# Shaping a minibinder for a Cro/CI family regulator

The starting design is a 94-residue minibinder that rests helix 1 and strand 3 against a Cro/CI family transcriptional regulator from Pseudomonadota.

Target: MRSSLEAISEACRIVGGQAALSRNLGISSPTVNQWTTGIRQIPAERCPAIEKATGGAVTCEELRPDIDWAYLRGAAMRKLNVTASNL

Starting design: SNIMTKKDKKKKKFIKDTVSDEADYIVEDVDKANGGKPASNKKLAKGFKKFIEKHLSSLAKIEGSKVGKKSITFYLKIKKSPNGAVFALTITIN

Structure prediction before any mutation:
Amino acid sequence: MRSSLEAISEACRIVGGQAALSRNLGISSPTVNQWTTGIRQIPAERCPAIEKATGGAVTCEELRPDIDWAYLRGAAMRKLNVTASNL
Amino acid sequence: SNIMTKKDKKKKKFIKDTVSDEADYIVEDVDKANGGKPASNKKLAKGFKKFIEKHLSSLAKIEGSKVGKKSITFYLKIKKSPNGAVFALTITIN
Repeated sequence: MRSSLEAISEACRIVGGQAALSRNLGISSPTVNQWTTGIRQIPAERCPAIEKATGGAVTCEELRPDIDWAYLRGAAMRKLNVTASNL
Repeated sequence: SNIMTKKDKKKKKFIKDTVSDEADYIVEDVDKANGGKPASNKKLAKGFKKFIEKHLSSLAKIEGSKVGKKSITFYLKIKKSPNGAVFALTITIN
């Protein structure tokens, strides 16, 4: 099983680069870059979307091997969206 | 009326983008403090409030908040706004 850094780098390659993955996920390119350099850990809640974006070629288990994905697959994962609106 | 200047709009966008980039990490930290289990929206709101006050207080003040089953909303008054502009920052949790 490849390392988490190799896994996120491969995910970027499959989808067409760091900018492409950032657009796919709806987050900033600097955030994705921080994952590929190891400065920040990939959030658990982002791993399923990354796996889906790669068509399953890169798995949650590879991206975050420290997480018990078998346990979490039986529990709900939360999606977060942040908006700003005028009153 | 709640008229925003160009500077107010820049502050609003910066705040939204900053919280958006950090939201997953804020939630993960609150969940860690919650015994590693998903925290309630009330606990998540405290985590977001701490982040905003620590990192964004130079740009805006929290005037109020609302915690619902599907969202957390902060009402933010933009500092140094000539018109006292206020906007809603909403974290939607699905």

Binder strand 3 pairs backbone to backbone with the target's K79–S85 strand. Helix 1 covers target L80 and V82 and reaches a charged patch around target R40, E45 and R46.

All structures and binding effects here are a prediction model's presumably sensible guesses, not measurements. Each mutant is compared with the parent, the best design so far.

## Helix 1 and the surroundings of target R78

Problem: Binder K16 lies against target V82, T83 and A84, while binder E28 forms a salt bridge with target R64. What do K16->V and E28->M do together?

Solution: The mutant roughly matches the parent in silico. The binder shifts: V16 only grazes the target strand, and M28 meets target Y71 and L72. This hydrophobic contact may offset lost bonds to target S28, R40 and R64.

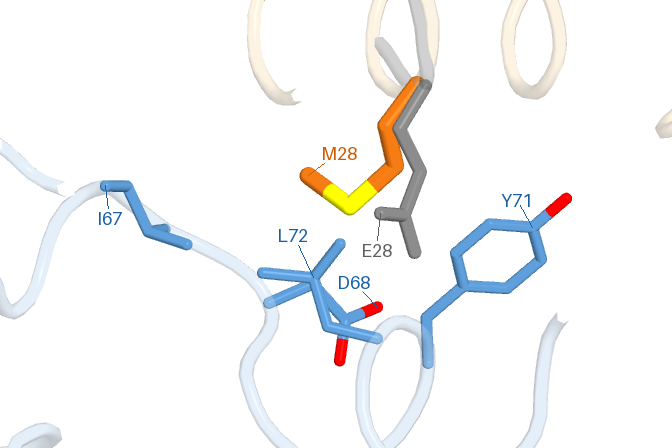
E28->M near target I67, D68, Y71 and L72, with the old binder overlaid on the new pose (old side chain gray, new orange, target blue). In every panel, a dashed line is a polar contact in that particular model; some don't hold up in repeat predictions, and the text doesn't count them.

Problem: Binder L44, in helix 2, just brushes target R78. How does L44->R fare?

Solution: It underperforms in silico. The model cannot place it reliably, though repulsion between the two arginines is a plausible cause.

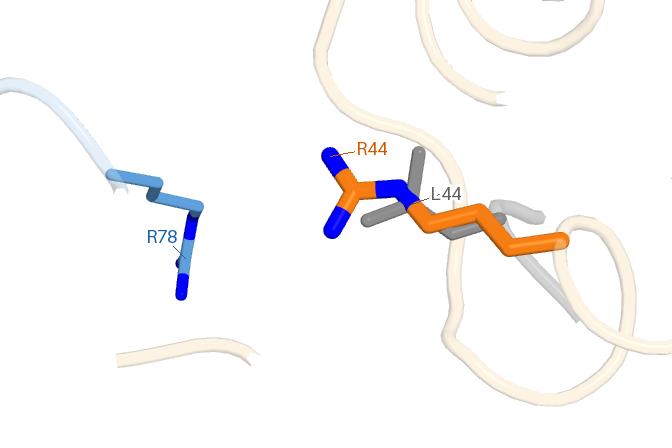
L44->R beside target R78.

Problem: Binder loop residue A39 hydrogen-bonds through its backbone to target R78. What follows from A39->T?

Solution: Predicted binding hardly changes. T39 only skims target R78, and the bridge to target R64 disappears, suggesting that neither bond is essential.

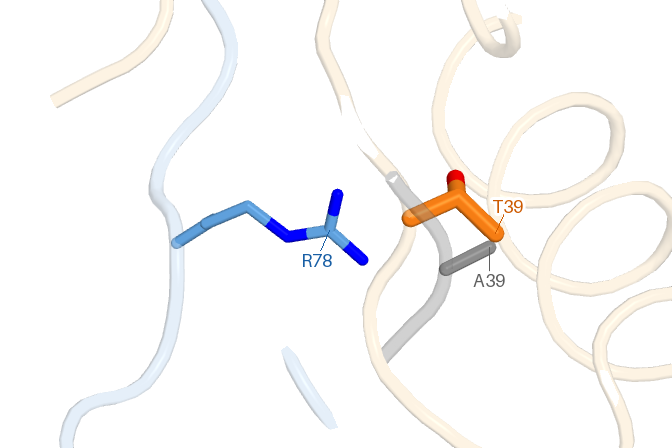
A39->T beside target R78.

Problem: Binder D31, in helix 1, pairs with target R78 near target E45, and binder A88 shares a backbone bond with target S85. What about D31->Y with A88->Y?

Solution: By the model, this mutant is less likely to bind. No dependable pose emerges. Losing the salt bridge may matter, but the two swaps cannot be separated.

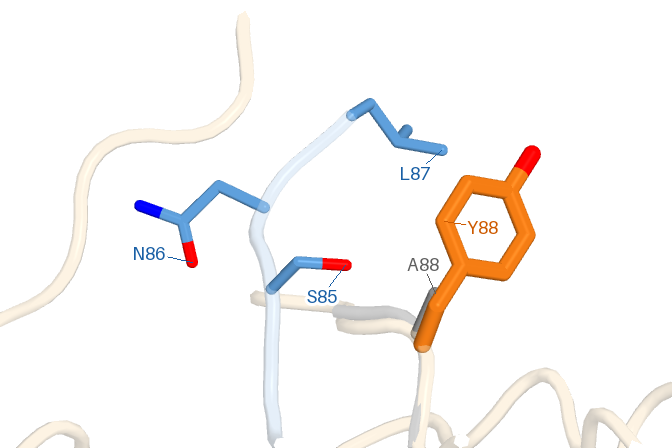
A88->Y near target S85, N86 and L87.

Problem: Binder P38, in the loop, scarcely reaches target R78. Does P38->Q matter?

Solution: The model rates it about level with the parent. Q38 hydrogen-bonds to the backbone of target A76 and leans on target R78, contacts that apparently add little.

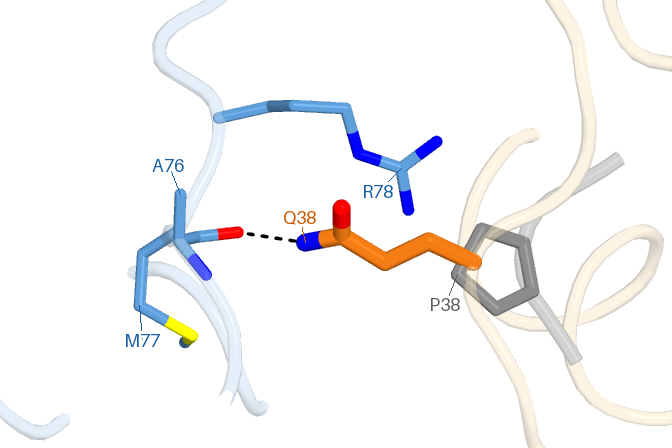
P38->Q near target A76, M77 and R78.

Problem: Binder D21 hydrogen-bonds to target S28, and binder L44 lightly contacts target R78. What happens with D21->L and L44->F?

Solution: The result is a near tie in silico. L21 rests on target T31 and F44 on target R78, perhaps compensating for lost hydrogen bonds to target S28 and R78.

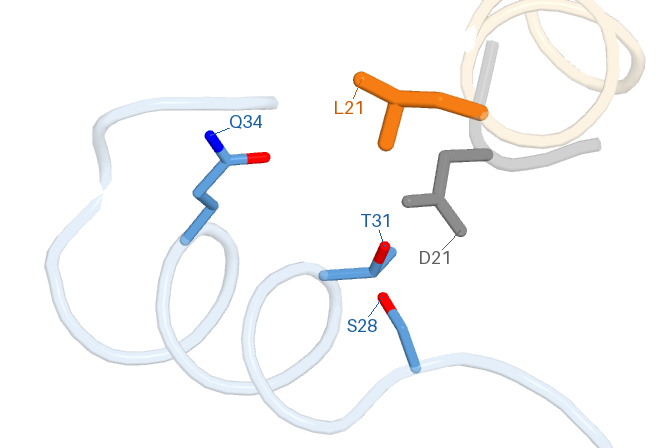
D21->L near target S28, T31 and Q34.

Problem: Binder D31 sits near both the positive R78 and the negative E45 of the target. What does reversing its charge with D31->K do?

Solution: The mutant underperforms in silico, and its placement is uncertain. Both mutants lacking D31 fare worse, suggesting that pairing with target R78 outweighs repulsion from target E45.

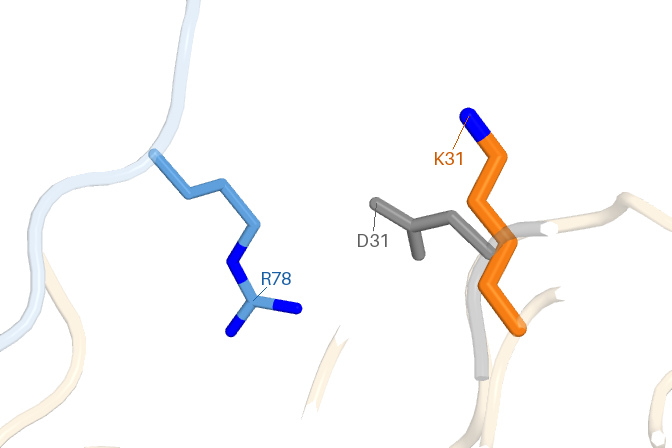
D31->K beside target R78.

## The paired strands and the neighbouring helix face

Problem: Binder A88 joins strand 3 to the backbone of target S85. How does A88->K compare?

Solution: By the model, it is about as likely to bind. K88 adds contact with target L87 and keeps the backbone bond, which probably matters more.

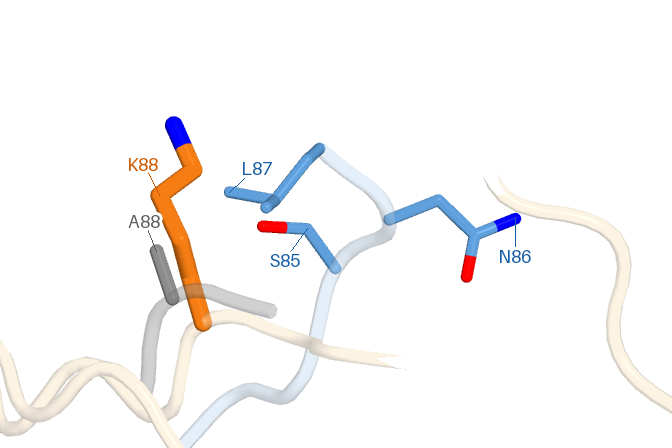
A88->K near target S85, N86 and L87.

Problem: The binder's terminal N94 pairs with the backbone of target K79. What does N94->Q change?

Solution: Very little, in silico. The longer amide leaves the same backbone bond intact.

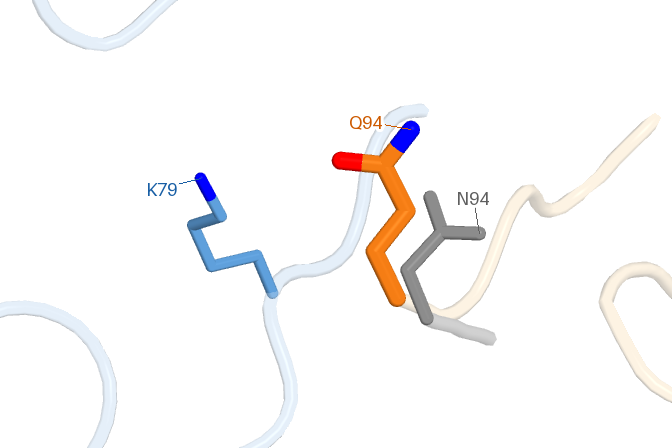
N94->Q beside target K79.

Problem: Binder D24, in helix 1, touches target P43 and forms a salt bridge with target R46, close to the like-charged target E45. What comes of D24->Y?

Solution: This mutant outperforms the parent in silico and replaces it. Y24 nestles against target P43, E45, R46 and L80 and hydrogen-bonds to the backbone of target R78 and L80. The ring probably fills space between the charged patch and the strand while removing a repulsion, outweighing lost bridges to target R46 and R64.

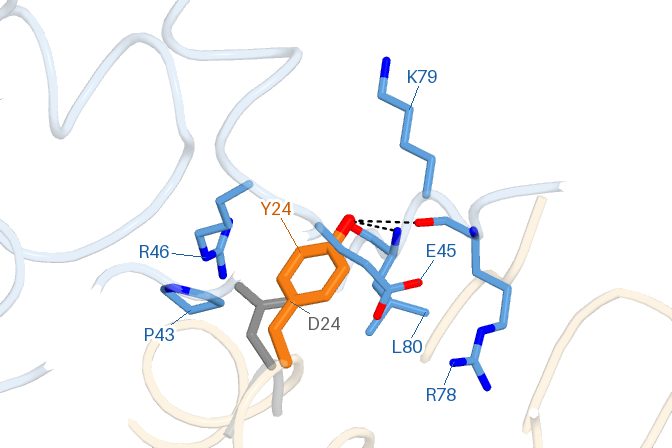
D24->Y among target P43, E45, R46, R78, K79 and L80.

Problem: Binder N94 still pairs with target K79. Does adding negative charge through N94->E make a difference?

Solution: Modelled binding stays about level. The backbone bond persists, and no salt bridge to the lysine appears, so this position seems to work through its main chain.

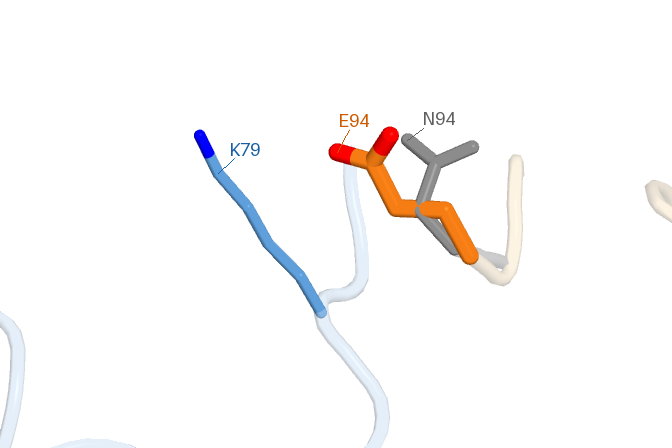
N94->E beside target K79.

Problem: Binder V86, in strand 3, rests against target L87. How does V86->S fare?

Solution: The model finds it more likely to bind, and it becomes the parent. The small, polar S86 hardly meets target L87. Elsewhere, binder D31 no longer sits close to target E45, and binder E28 leaves target P43. These contacts do not clearly explain the gain.

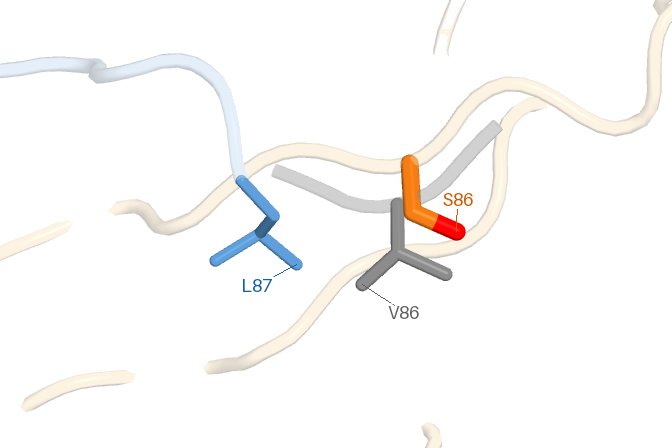
V86->S beside target L87.

## Along helix 1

Problem: Binder S20 hydrogen-bonds to target G26 and R46 and touches target V82, while binder V27 contacts target L80. What do S20->K and V27->L do together?

Solution: The mutant outperforms the parent by a wide margin in silico, and both swaps carry forward. K20 keeps the serine's contacts, L27 reaches target R78 as well as L80, and binder E28 settles against target P43, A44 and E45. Larger side chains may seat the helix more snugly, but neither swap can be credited alone.

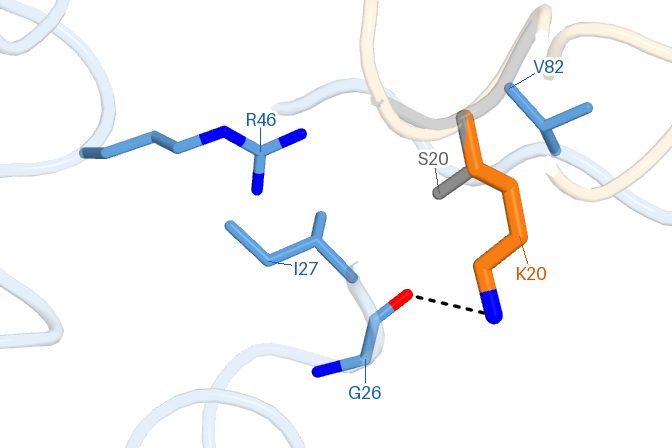
S20->K near target G26, I27, R46 and V82.

Problem: Binder K12 touches target A84 and hydrogen-bonds to target N86. What is the effect of K12->A?

Solution: The prediction barely moves. A12 makes no lasting contact, but binder N2 takes up a hydrogen bond to target N86, possibly covering the loss.

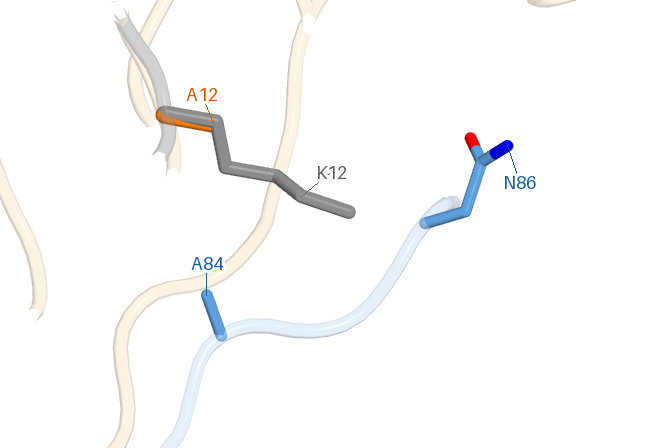
K12->A near target A84 and N86.

Problem: Binder Y25 lies on target R40 and P43 and hydrogen-bonds to target W35 and the backbone of target Q41. What happens with Y25->L?

Solution: Binding becomes far less likely, by the model. L25 meets target I67 instead, and the helix loses bonds to target S28 and R46. Leucine lacks the ring and hydroxyl that probably hold the helix in position.

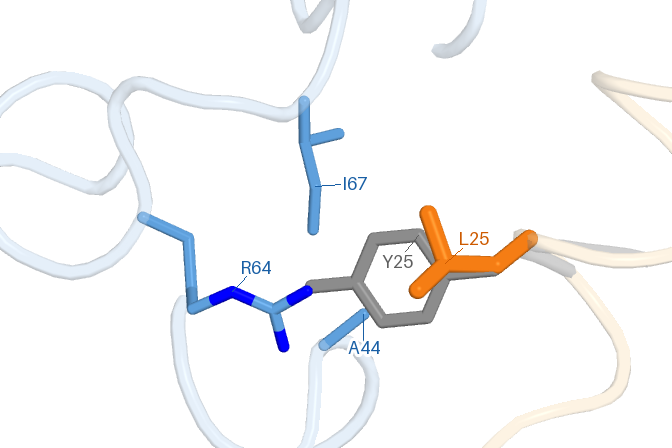
Y25->L near target A44, R64 and I67, with the old binder overlaid on the new pose.

Problem: Binder Y24 contacts target P43, E45, R46, K79 and L80. How does Y24->R compare?

Solution: It underperforms severely in silico. R24 touches target L80 and bonds to the backbone of target R78, but gives up target P43, E45 and R46. Bonds to target S28 and T31 also vanish. A flexible, positive side chain seems a poor substitute for a neutral ring beside target R46.

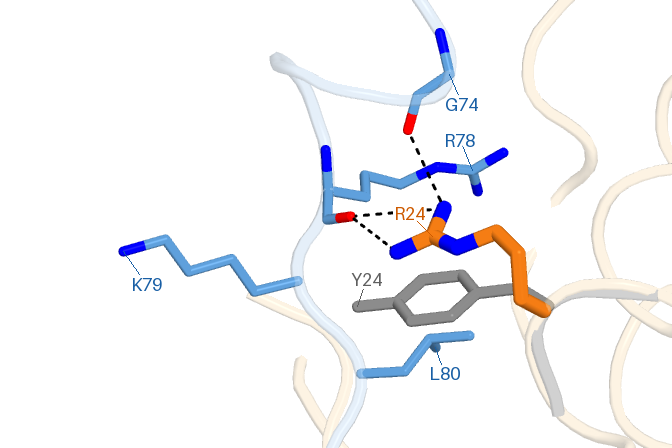
Y24->R near target G74, R78, K79 and L80, with the old binder overlaid on the new pose.

## The whole interface

The best design carries S20->K, D24->Y, V27->L and V86->S, and far outperforms the start in silico, with a confidently predicted interface.

Final design: SNIMTKKDKKKKKFIKDTVKDEAYYILEDVDKANGGKPASNKKLAKGFKKFIEKHLSSLAKIEGSKVGKKSITFYLKIKKSPNGASFALTITIN

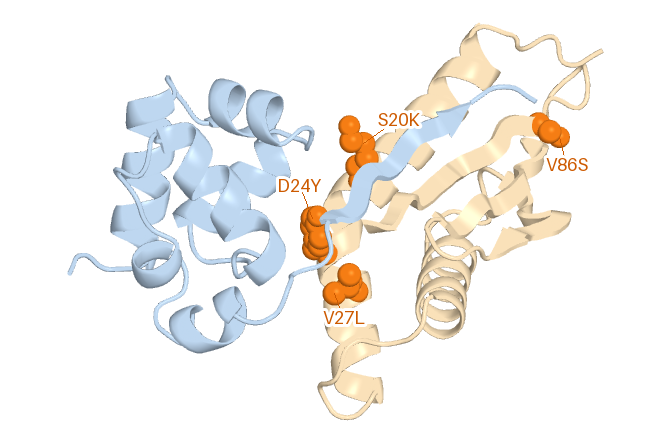
The final complex, with the target pale blue, the binder pale orange and side chains that differ from the start as orange spheres.

The predictions favor two tyrosines on binder helix 1: Y24 between target P43 and L80, and Y25 against target W35, R40 and P43. Each supplies a broad ring and hydrogen bonding. They also favor K20 and L27 as a pair, and an acidic D31 facing target R78.

Binder strand 3 holds the target strand through backbone bonds at positions 88, 90, 92 and 94. Lysine is tolerated at 88, as are glutamine and glutamate at 94, while serine is preferred to valine at 86 for unclear reasons.

By the model, a binder should avoid positive charge at positions 31 and 44 near target R78, a charged replacement for its Y24, and leucine in place of its Y25.